Sequence changes in a minibinder modelled against a Clostridioides mangenotii glyoxalase

The target was a glyoxalase from Clostridioides mangenotii, represented by the sequence: MKFSGSLISVKDINVSRTFYEDLFGLKVGFDFGINIGFDCGLSLQQDFDWLVGLNKEEIKYKTNNFELYFETEDLEGFIDRLKNYPDITILHDVKSYDWGQRVVRFYDLDWHIIEVGESMASIVRRFLKQGLSIQETADRSQHSIEFVKSCIE

The starting design was a 63-residue minibinder: SRNERIMKSFKEWAEKYIEDNGLTEEQKAKGKEIEKYILEQAEKYGGRIDLSAMMDAFLYYLQ

Predicted structure:
């Protein structure tokens, strides 16, 4: 078995393509008009009801039962870009986890939940810059010493 | 290359579909245009392509 990606239902594929390109920096791998795939494995499908053989009313939005997860090296910069989309609904504001990660959750244009969090390497680098030892950083970030050492360079 | 094999597979499938599904001559001509478009788009972007996405797009536009 090989996981080959995810396909999400979108109402306006060209608007959604631009949204994901501009906000997340995703690279389009293919664009066949009615479906568009990014190299990361996320794909967009317009007329999803046609594809799966359902009525349009059976395609549910804002189901709150799955999310897309992205990591950023610059959460503040991402949040600033997100302000260019004033109609986007924030699910929750920035939330901090015990391992030092900050995350935000919001809905995309078609009501899919998106989580954007700081990358684990950026968290580790922040603790090291604050003066924590490699061991203290590993304990605080809940990562291995080997991972913490890999973030130095 | 992986992409070349996928494009060849799509081309063979699309051409068989056009011959074998009772299409009118107008629909066959449209099918050839759609096949060409999808292959051109796959080359234009040059990223990792998906055979099922190519087949689905072909069927969508041919309907």
């Amino acid at each position: 078995m090989k996981f080959s990606g995810s396909l999400i239902s979108v109402k306006d594929i060209n608007v959604s393509r631009t949204f994901y390109e501009d906000l997340f920096g995703l690279k389009v791998g293919f664009d066949f008009g009615i479906n568009i795939g990014f190299d990361c494995g996320l794909s967009l499908q317009q007329d999803f009801d046609w594809l799966v053989g359902l009525n349009k009313e059976e395609i549910k939005y804002k189901t709150n039962n799955f999310e897309l997860y992205f990591e950023t090296e610059d959460l503040e910069g991402f949040i600033d870009r997100l302000k260019n989309y004033p109609d986007i609904t924030i699910l929750h504001d920035v939330k901090s986890y015990d391992w030092g990660q900050r995350v935000v959750r919001f809905y995309d244009l078609d009501w899919h939940i998106i989580e954007v969090g700081e990358s684990m390497a950026s968290i580790v680098r922040r603790f090291l810059k604050q003066g924590l030892s490699i061991q203290e950083t590993a304990d605080r970030s809940q990562h291995s010493i080997e991972f913490v050492k890999s973030c130095i360079e | 290359s992986r992409n070349e094999r996928i494009m060849k597979s799509f081309k063979e499938w699309a051409e068989k579909y056009i011959e074998d599904n009772g299409l009118t001559e107008e629909q066959k001509a449209k099918g050839k245009e759609i096949e060409k478009y999808i292959l051109e788009q796959a080359e234009k972007y040059g990223g990792r392509i998906d055979l099922s996405a190519m087949m689905d797009a072909f069927l969508y536009y041919l309907q």

All structures and outcomes described here were computational predictions, and none was measured at the bench.

The site centred on target residues Val28 to Asn35, a stretch of strand and loop that offered backbone hydrogen-bonding groups and the hydrophobic side chains of Phe30, Phe32 and Ile34. Binder Ile38, Gln41 and Ala42 in helix 2, and Ala53, Met54 and Ala57 in helix 3, gathered around target Phe32. The loop between these helices lay along target Val28 to Asp31, while the end of helix 3 reached target Ile34, Asp47, Trp50 and Leu51. Each variant was made from the current lead, initially the starting design.

The first variant, G46S+G47H+Y61V, sharply lowered predicted affinity and could not be placed reliably on the target. Binder Gly47 had shared a backbone hydrogen bond with target Gly29, and binder Tyr61 had bonded to the backbone of target Phe32 and Ile34. Replacing the glycines may have strained the loop, and valine lacks tyrosine's reach.

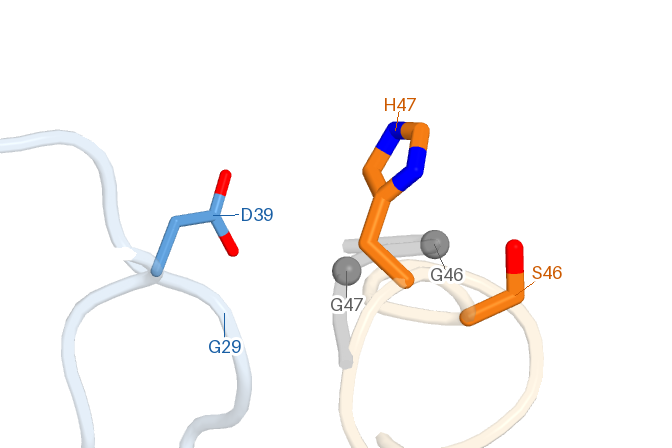
G47H and G46S near target Gly29 and Asp39, with old side chains in gray, new ones in orange and target residues in blue. Each close-up shows one of several predicted models, with close polar atoms joined by dashes; the text follows the consensus of the predictions, so the two can differ.

Q41N+Y61M was also expected to hurt binding, and its position on the target was uncertain. Binder Gln41 had hydrogen-bonded to the backbone of target Asp31 and rested against target Phe32. The shorter asparagine might not span that gap, while methionine could not reproduce the tyrosine's hydrogen bonds.

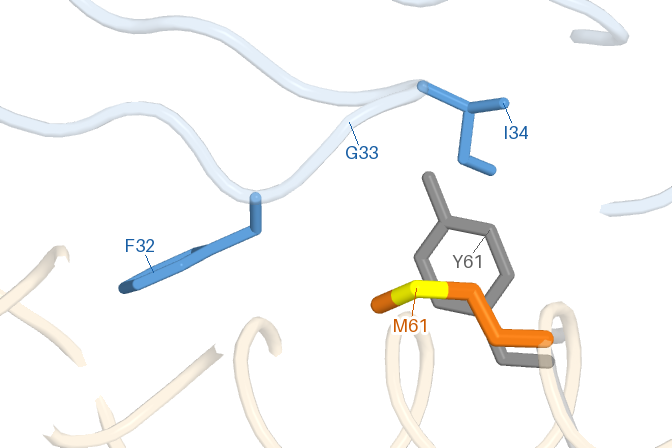
Y61M beside target Phe32, Gly33 and Ile34.

With I38S+G47Q+R48Y, predicted affinity fell steeply, and no dependable complex emerged. Serine removed hydrophobic bulk that had covered target Phe32, and the binder glycine paired with target Gly29 again acquired a side chain. Any of the three mutations could have contributed.

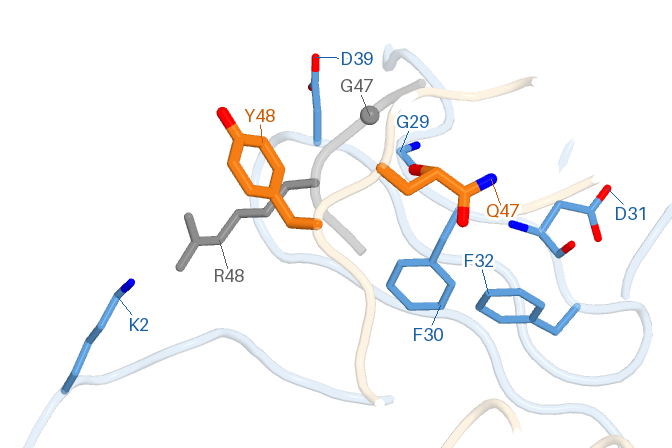
G47Q and R48Y with target Lys2, Gly29 to Phe32, and Asp39.

R48N+I49F raised predicted affinity and became the current lead. Binder Ile49 had only grazed target Phe30, whereas phenylalanine packed against both Phe30 and Phe32. Asparagine gave up a hydrogen bond to target Asp39 but removed a positive charge near target Lys2. Aromatic packing, reduced repulsion or both apparently outweighed the contacts that binder Asp50 and Ala53 lost with target Phe30, and Ala53's lost bond to target Asn35.

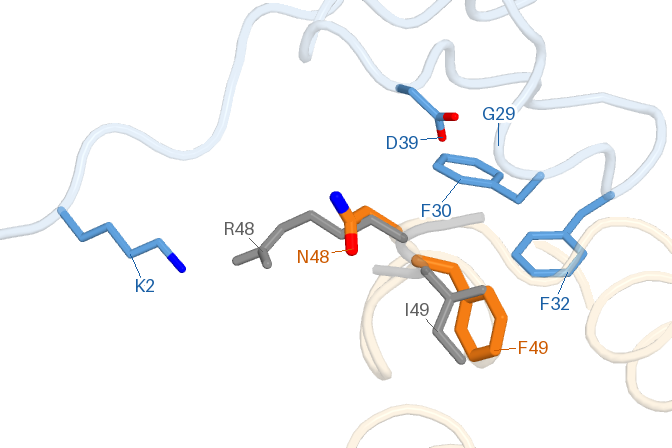
R48N and I49F among target Lys2, Phe30, Phe32 and Asp39.

Predicted affinity dropped markedly with Q41N+G46H+Q63L. Binder Asn41 lost the glutamine's hydrogen bond to target Asp31 and its packing against Phe32. Binder Leu63 kept neither the hydrogen bond nor the packing with target Trp50, and binder Leu59 also left that ring, suggesting that separate parts of the interface had loosened together.

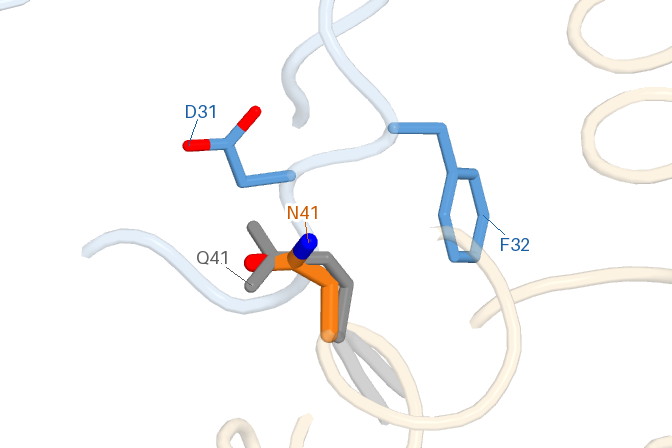
Q41N next to target Asp31 and Phe32.

M7Q+N21E+N48I left predicted affinity about the same and was not kept. Binder positions 7 and 21 had no persistent contact with the target, and position 48 only brushed it with either side chain, which probably explained the indifference.

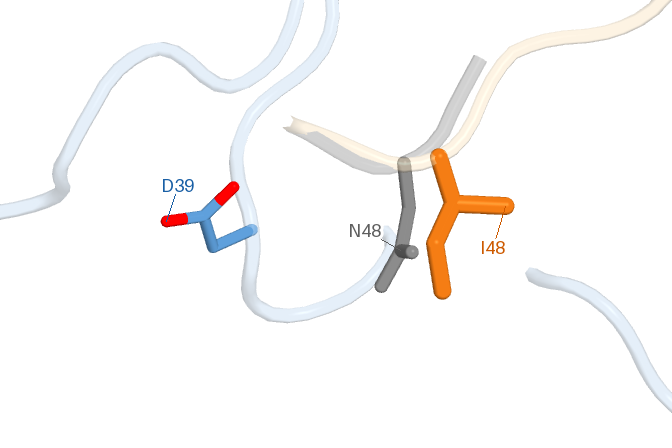
N48I alongside target Asp39.

Y37F+M54Y+D56F was expected to hurt considerably. Binder Phe37 and Tyr54 lay against target Phe32, and binder Phe56 against target Leu51. Some neighbouring contacts formed, while binder Ala53 lost its packing with target Phe32 and binder Tyr45 with target Arg17. Crowding was possible, but the contacts did not clearly explain so large a loss.

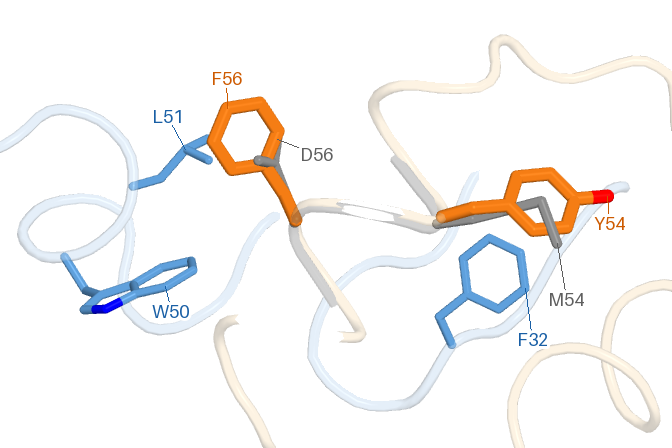
D56F and M54Y with target Phe32, Trp50 and Leu51.

Y37K+L51P+D56R made little difference to predicted affinity, so the current lead stood. Binder Arg56 leaned on target Leu51 as aspartate had, suggesting that this contact did not depend on the sign of the charge. The binder's own Pro51 and Lys37 made no lasting target contact, and its Leu59 slipped off target Trp50.

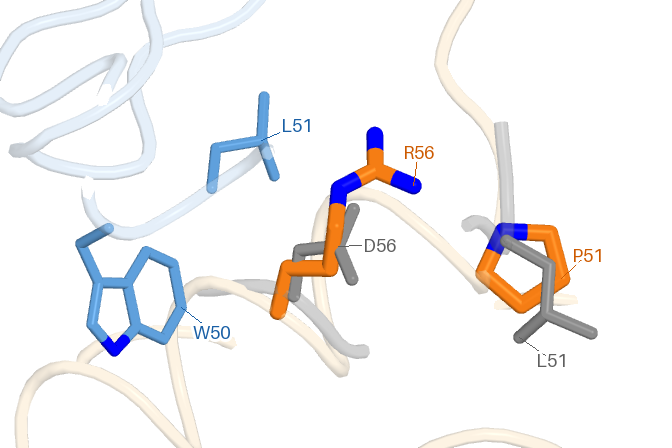
Binder mutations D56R and L51P with target Trp50 and Leu51.

A large fall in predicted affinity followed A57G+L59M+Y60F, which yielded no trustworthy binding geometry. Binder Tyr60 had nestled among target Ile34, Asp47 and Trp50 and hydrogen-bonded to Asp47. Phenylalanine lacks the hydroxyl for such a bond, and glycine may also have destabilised helix 3.

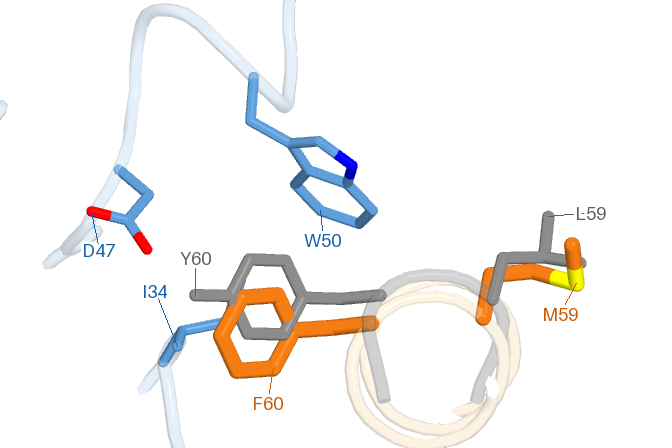
Y60F and L59M near target Ile34, Asp47 and Trp50.

Predicted affinity held roughly level with A53T+L59Y+Y61F, which was not carried forward. Binder Thr53 reached target Phe30 and Asn35 as well as Phe32. Binder Phe61 met target Gly33 but lost the hydrogen bond to Ile34, and binder Tyr59 and Gln63 engaged target Trp50 less fully. Gains and losses may have cancelled.

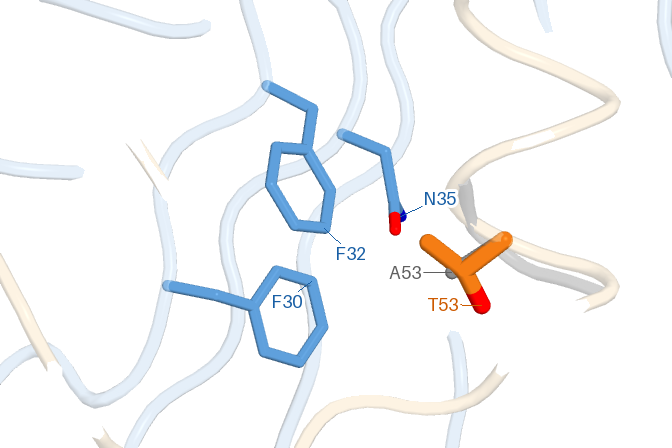
A53T beside target Phe30, Phe32 and Asn35.

I38L+M54I+Y60A reduced predicted affinity. Binder Leu38 and Ile54 both remained against target Phe32. Binder Ala60 still touched target Ile34 and Trp50 but no longer engaged Asp47, and binder Tyr61 lost its hydrogen bond to the target backbone. These missing polar contacts offered a plausible explanation.

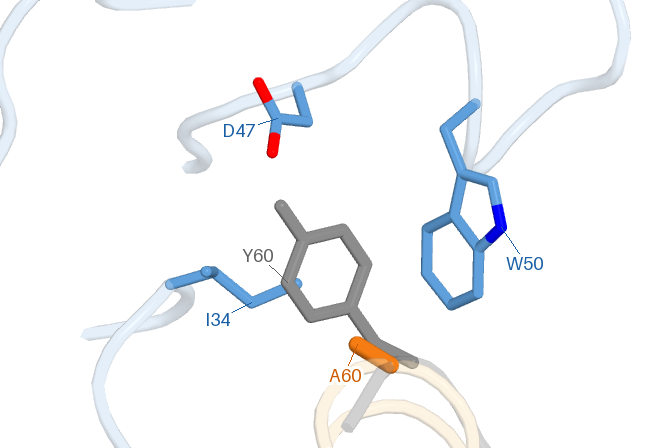
Y60A with target Ile34, Asp47 and Trp50.

K8E+E19K+I38L was expected to help, and all three mutations entered the current lead. Binder Leu38 covered target Phe32 as isoleucine had, while the charge reversals in helix 1 made no stable target contact. Binder Tyr45 lost its packing against target Arg17. The contacts did not explain the gain, although it made I38L a less likely cause of the preceding loss.

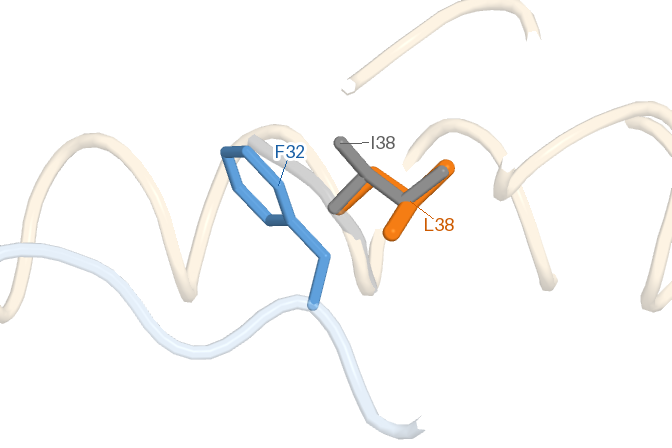
I38L next to target Phe32.

For E4K+Q27E+Y61L, predicted affinity fell sharply. Binder positions 4 and 27 stayed clear of the target, but Leu61 lost both the packing and the hydrogen bond that tyrosine had made with target Ile34. Since phenylalanine had been tolerated here in another combination, the aromatic ring may have mattered more than the hydroxyl.

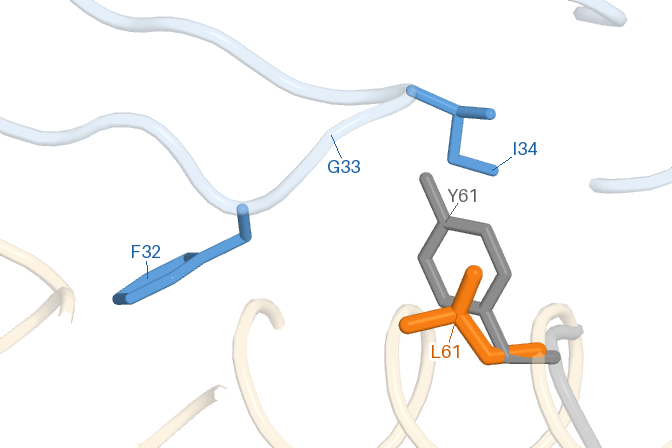
Y61L near target Phe32, Gly33 and Ile34.

Y45F+G46F+D56E carried a heavy cost in predicted affinity. Binder Phe45 kept most of the tyrosine's packing, exchanging target Gly29 for Arg17. Binder Phe46 still only skimmed target Gly29, and binder Glu56 stayed on target Leu51. These small changes left the result unexplained, though the loop may have needed glycine's conformational freedom.

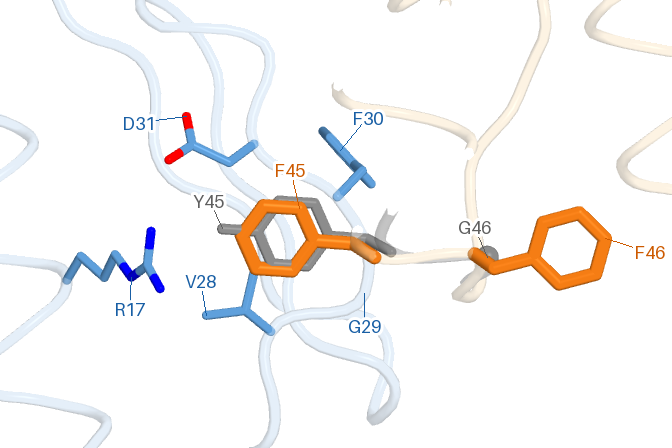
Y45F and G46F with target Arg17 and Val28 to Asp31.

Q41F+F49I+Y60K greatly lowered predicted affinity and left the binding arrangement unresolved. It removed the binder side chains that had hydrogen-bonded to target Asp31 and Asp47, along with the ring spanning target Phe30 and Phe32. Any attraction between the new lysine and target Asp47 was apparently insufficient to compensate.

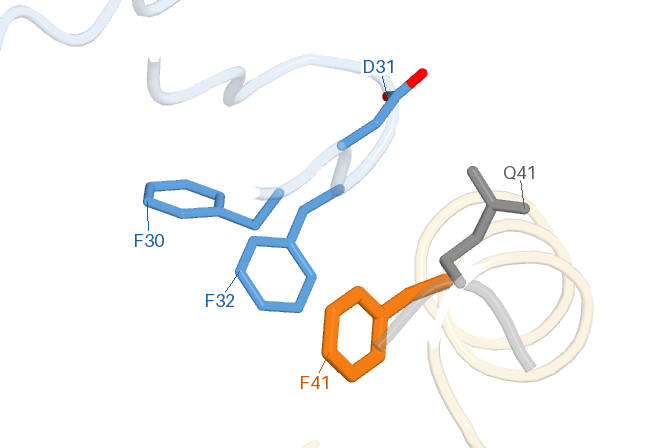
Q41F beside target Phe30, Asp31 and Phe32.

A53Y+L59Y+Y60M was likewise expected to hurt badly, and no convincing placement was found. Methionine could not replace the hydrogen bond from binder Tyr60 to target Asp47, and tyrosine at binder position 53 may have been too large for the space beside target Phe32.

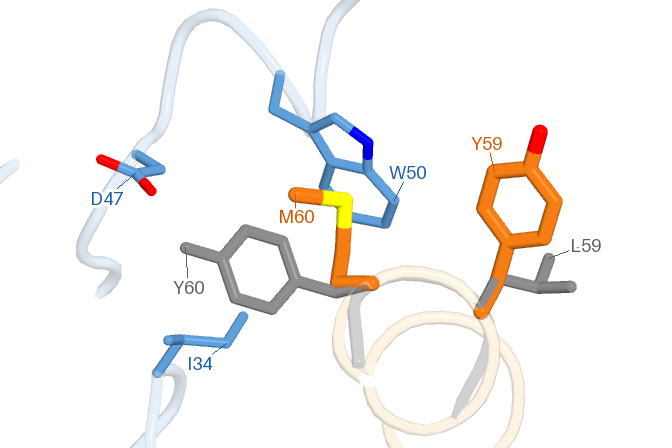
Y60M and L59Y, with the variant laid onto the earlier design's pose, near target Ile34, Asp47 and Trp50.

Predicted affinity fell far with G47Y+Y60F, again without a reliable model of the complex. The variant put a bulky ring where the binder backbone had paired with target Gly29 and removed the hydroxyl suited to target Asp47. Both positions had changed in earlier losses, but their effects could not be separated.

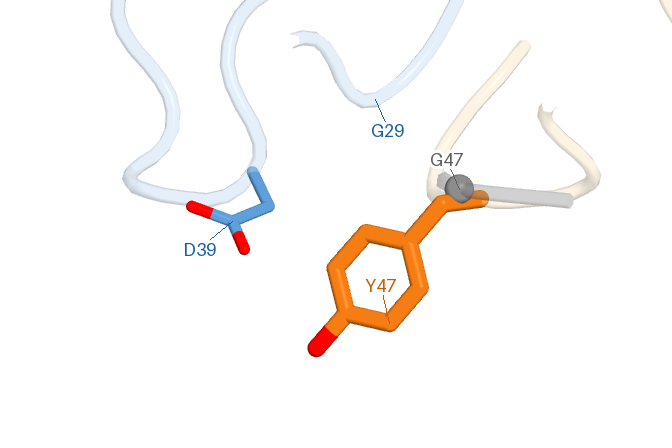
G47Y alongside target Gly29 and Asp39.

Q41K+F49L+A57L caused a steep decline in predicted affinity. Binder Lys41 formed a salt bridge with target Asp31 in place of the bond to its backbone, and binder Leu57 reached target Phe32 and Ile34. However, binder positions 38, 49 and 53 lost packing against target Phe32, and binder Gly47 lost its bond to target Gly29. The new contacts seemed to displace more valuable ones.

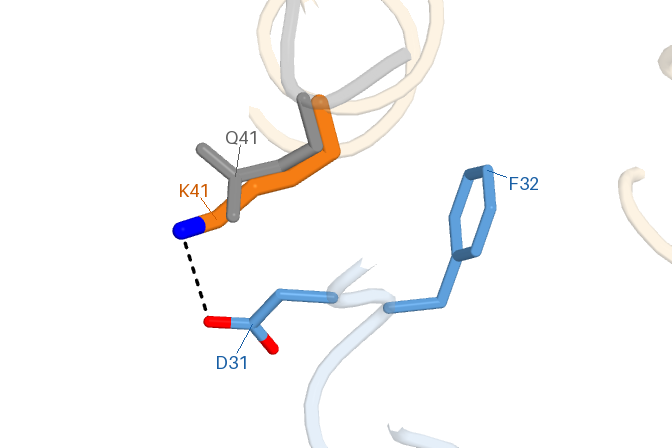
Q41K with target Asp31 and Phe32.

With K32R+A53H+M55I, predicted affinity rose, and the variant became the current lead. Binder His53 packed against target Phe30 and Phe32, where alanine had reached only Phe32. Binder Arg32 and Ile55 had no sustained target contact, so the histidine ring was the likeliest contributor, although it was not tested alone.

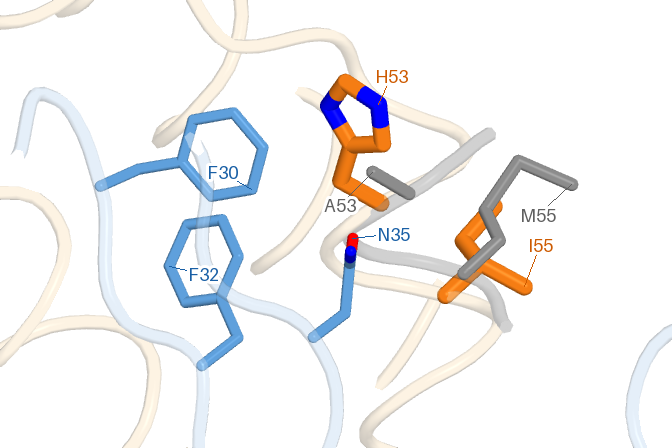
A53H and M55I with target Phe30, Phe32 and Asn35.

That variant was the best design overall, carrying K8E+E19K+K32R+I38L+R48N+I49F+A53H+M55I. Its predicted affinity was far above that of the starting design, and its interface was modelled with moderate confidence. Its sequence was: SRNERIMESFKEWAEKYIKDNGLTEEQKAKGREIEKYLLEQAEKYGGNFDLSHMIDAFLYYLQ

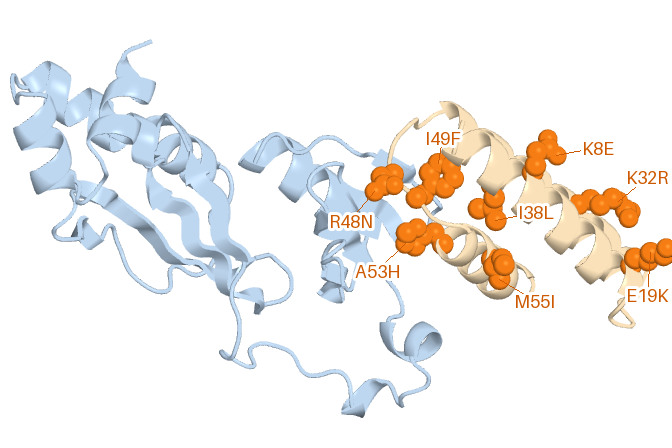
The final complex, with the target in pale blue, the binder in pale orange and side chains that differ from the start as orange spheres.

Because mutations always came in groups, preferences at single positions remained inferences. The predictions favored a close-fitting, largely hydrophobic surface over target Phe30 and Phe32, with binder Phe49 and His53 presenting rings to both and binder Leu38, Ala42 and Met54 enclosing the latter. Around this core they favored glutamine at binder position 41 to reach the backbone of target Asp31, tyrosine at 60 to bond with target Asp47 and lie against Ile34 and Trp50, and an aromatic ring at 61. Binder Tyr45 and Gln63 supplied outer hydrogen bonds to target Arg17 and Trp50, respectively, and a neutral residue at binder position 48 avoided a like charge near target Lys2.

The predictions argued against replacing binder Gly46 or Gly47, substituting Gln41 or Tyr60, or exchanging the rings at 49 and 61 for aliphatic side chains. Added bulk at binder positions 54 and 57 also accompanied large predicted losses despite new contacts. Extra packing appeared most useful when it extended coverage of the target's two phenylalanines and preserved the hydrogen bonds to target Gly29, Asp31 and Asp47.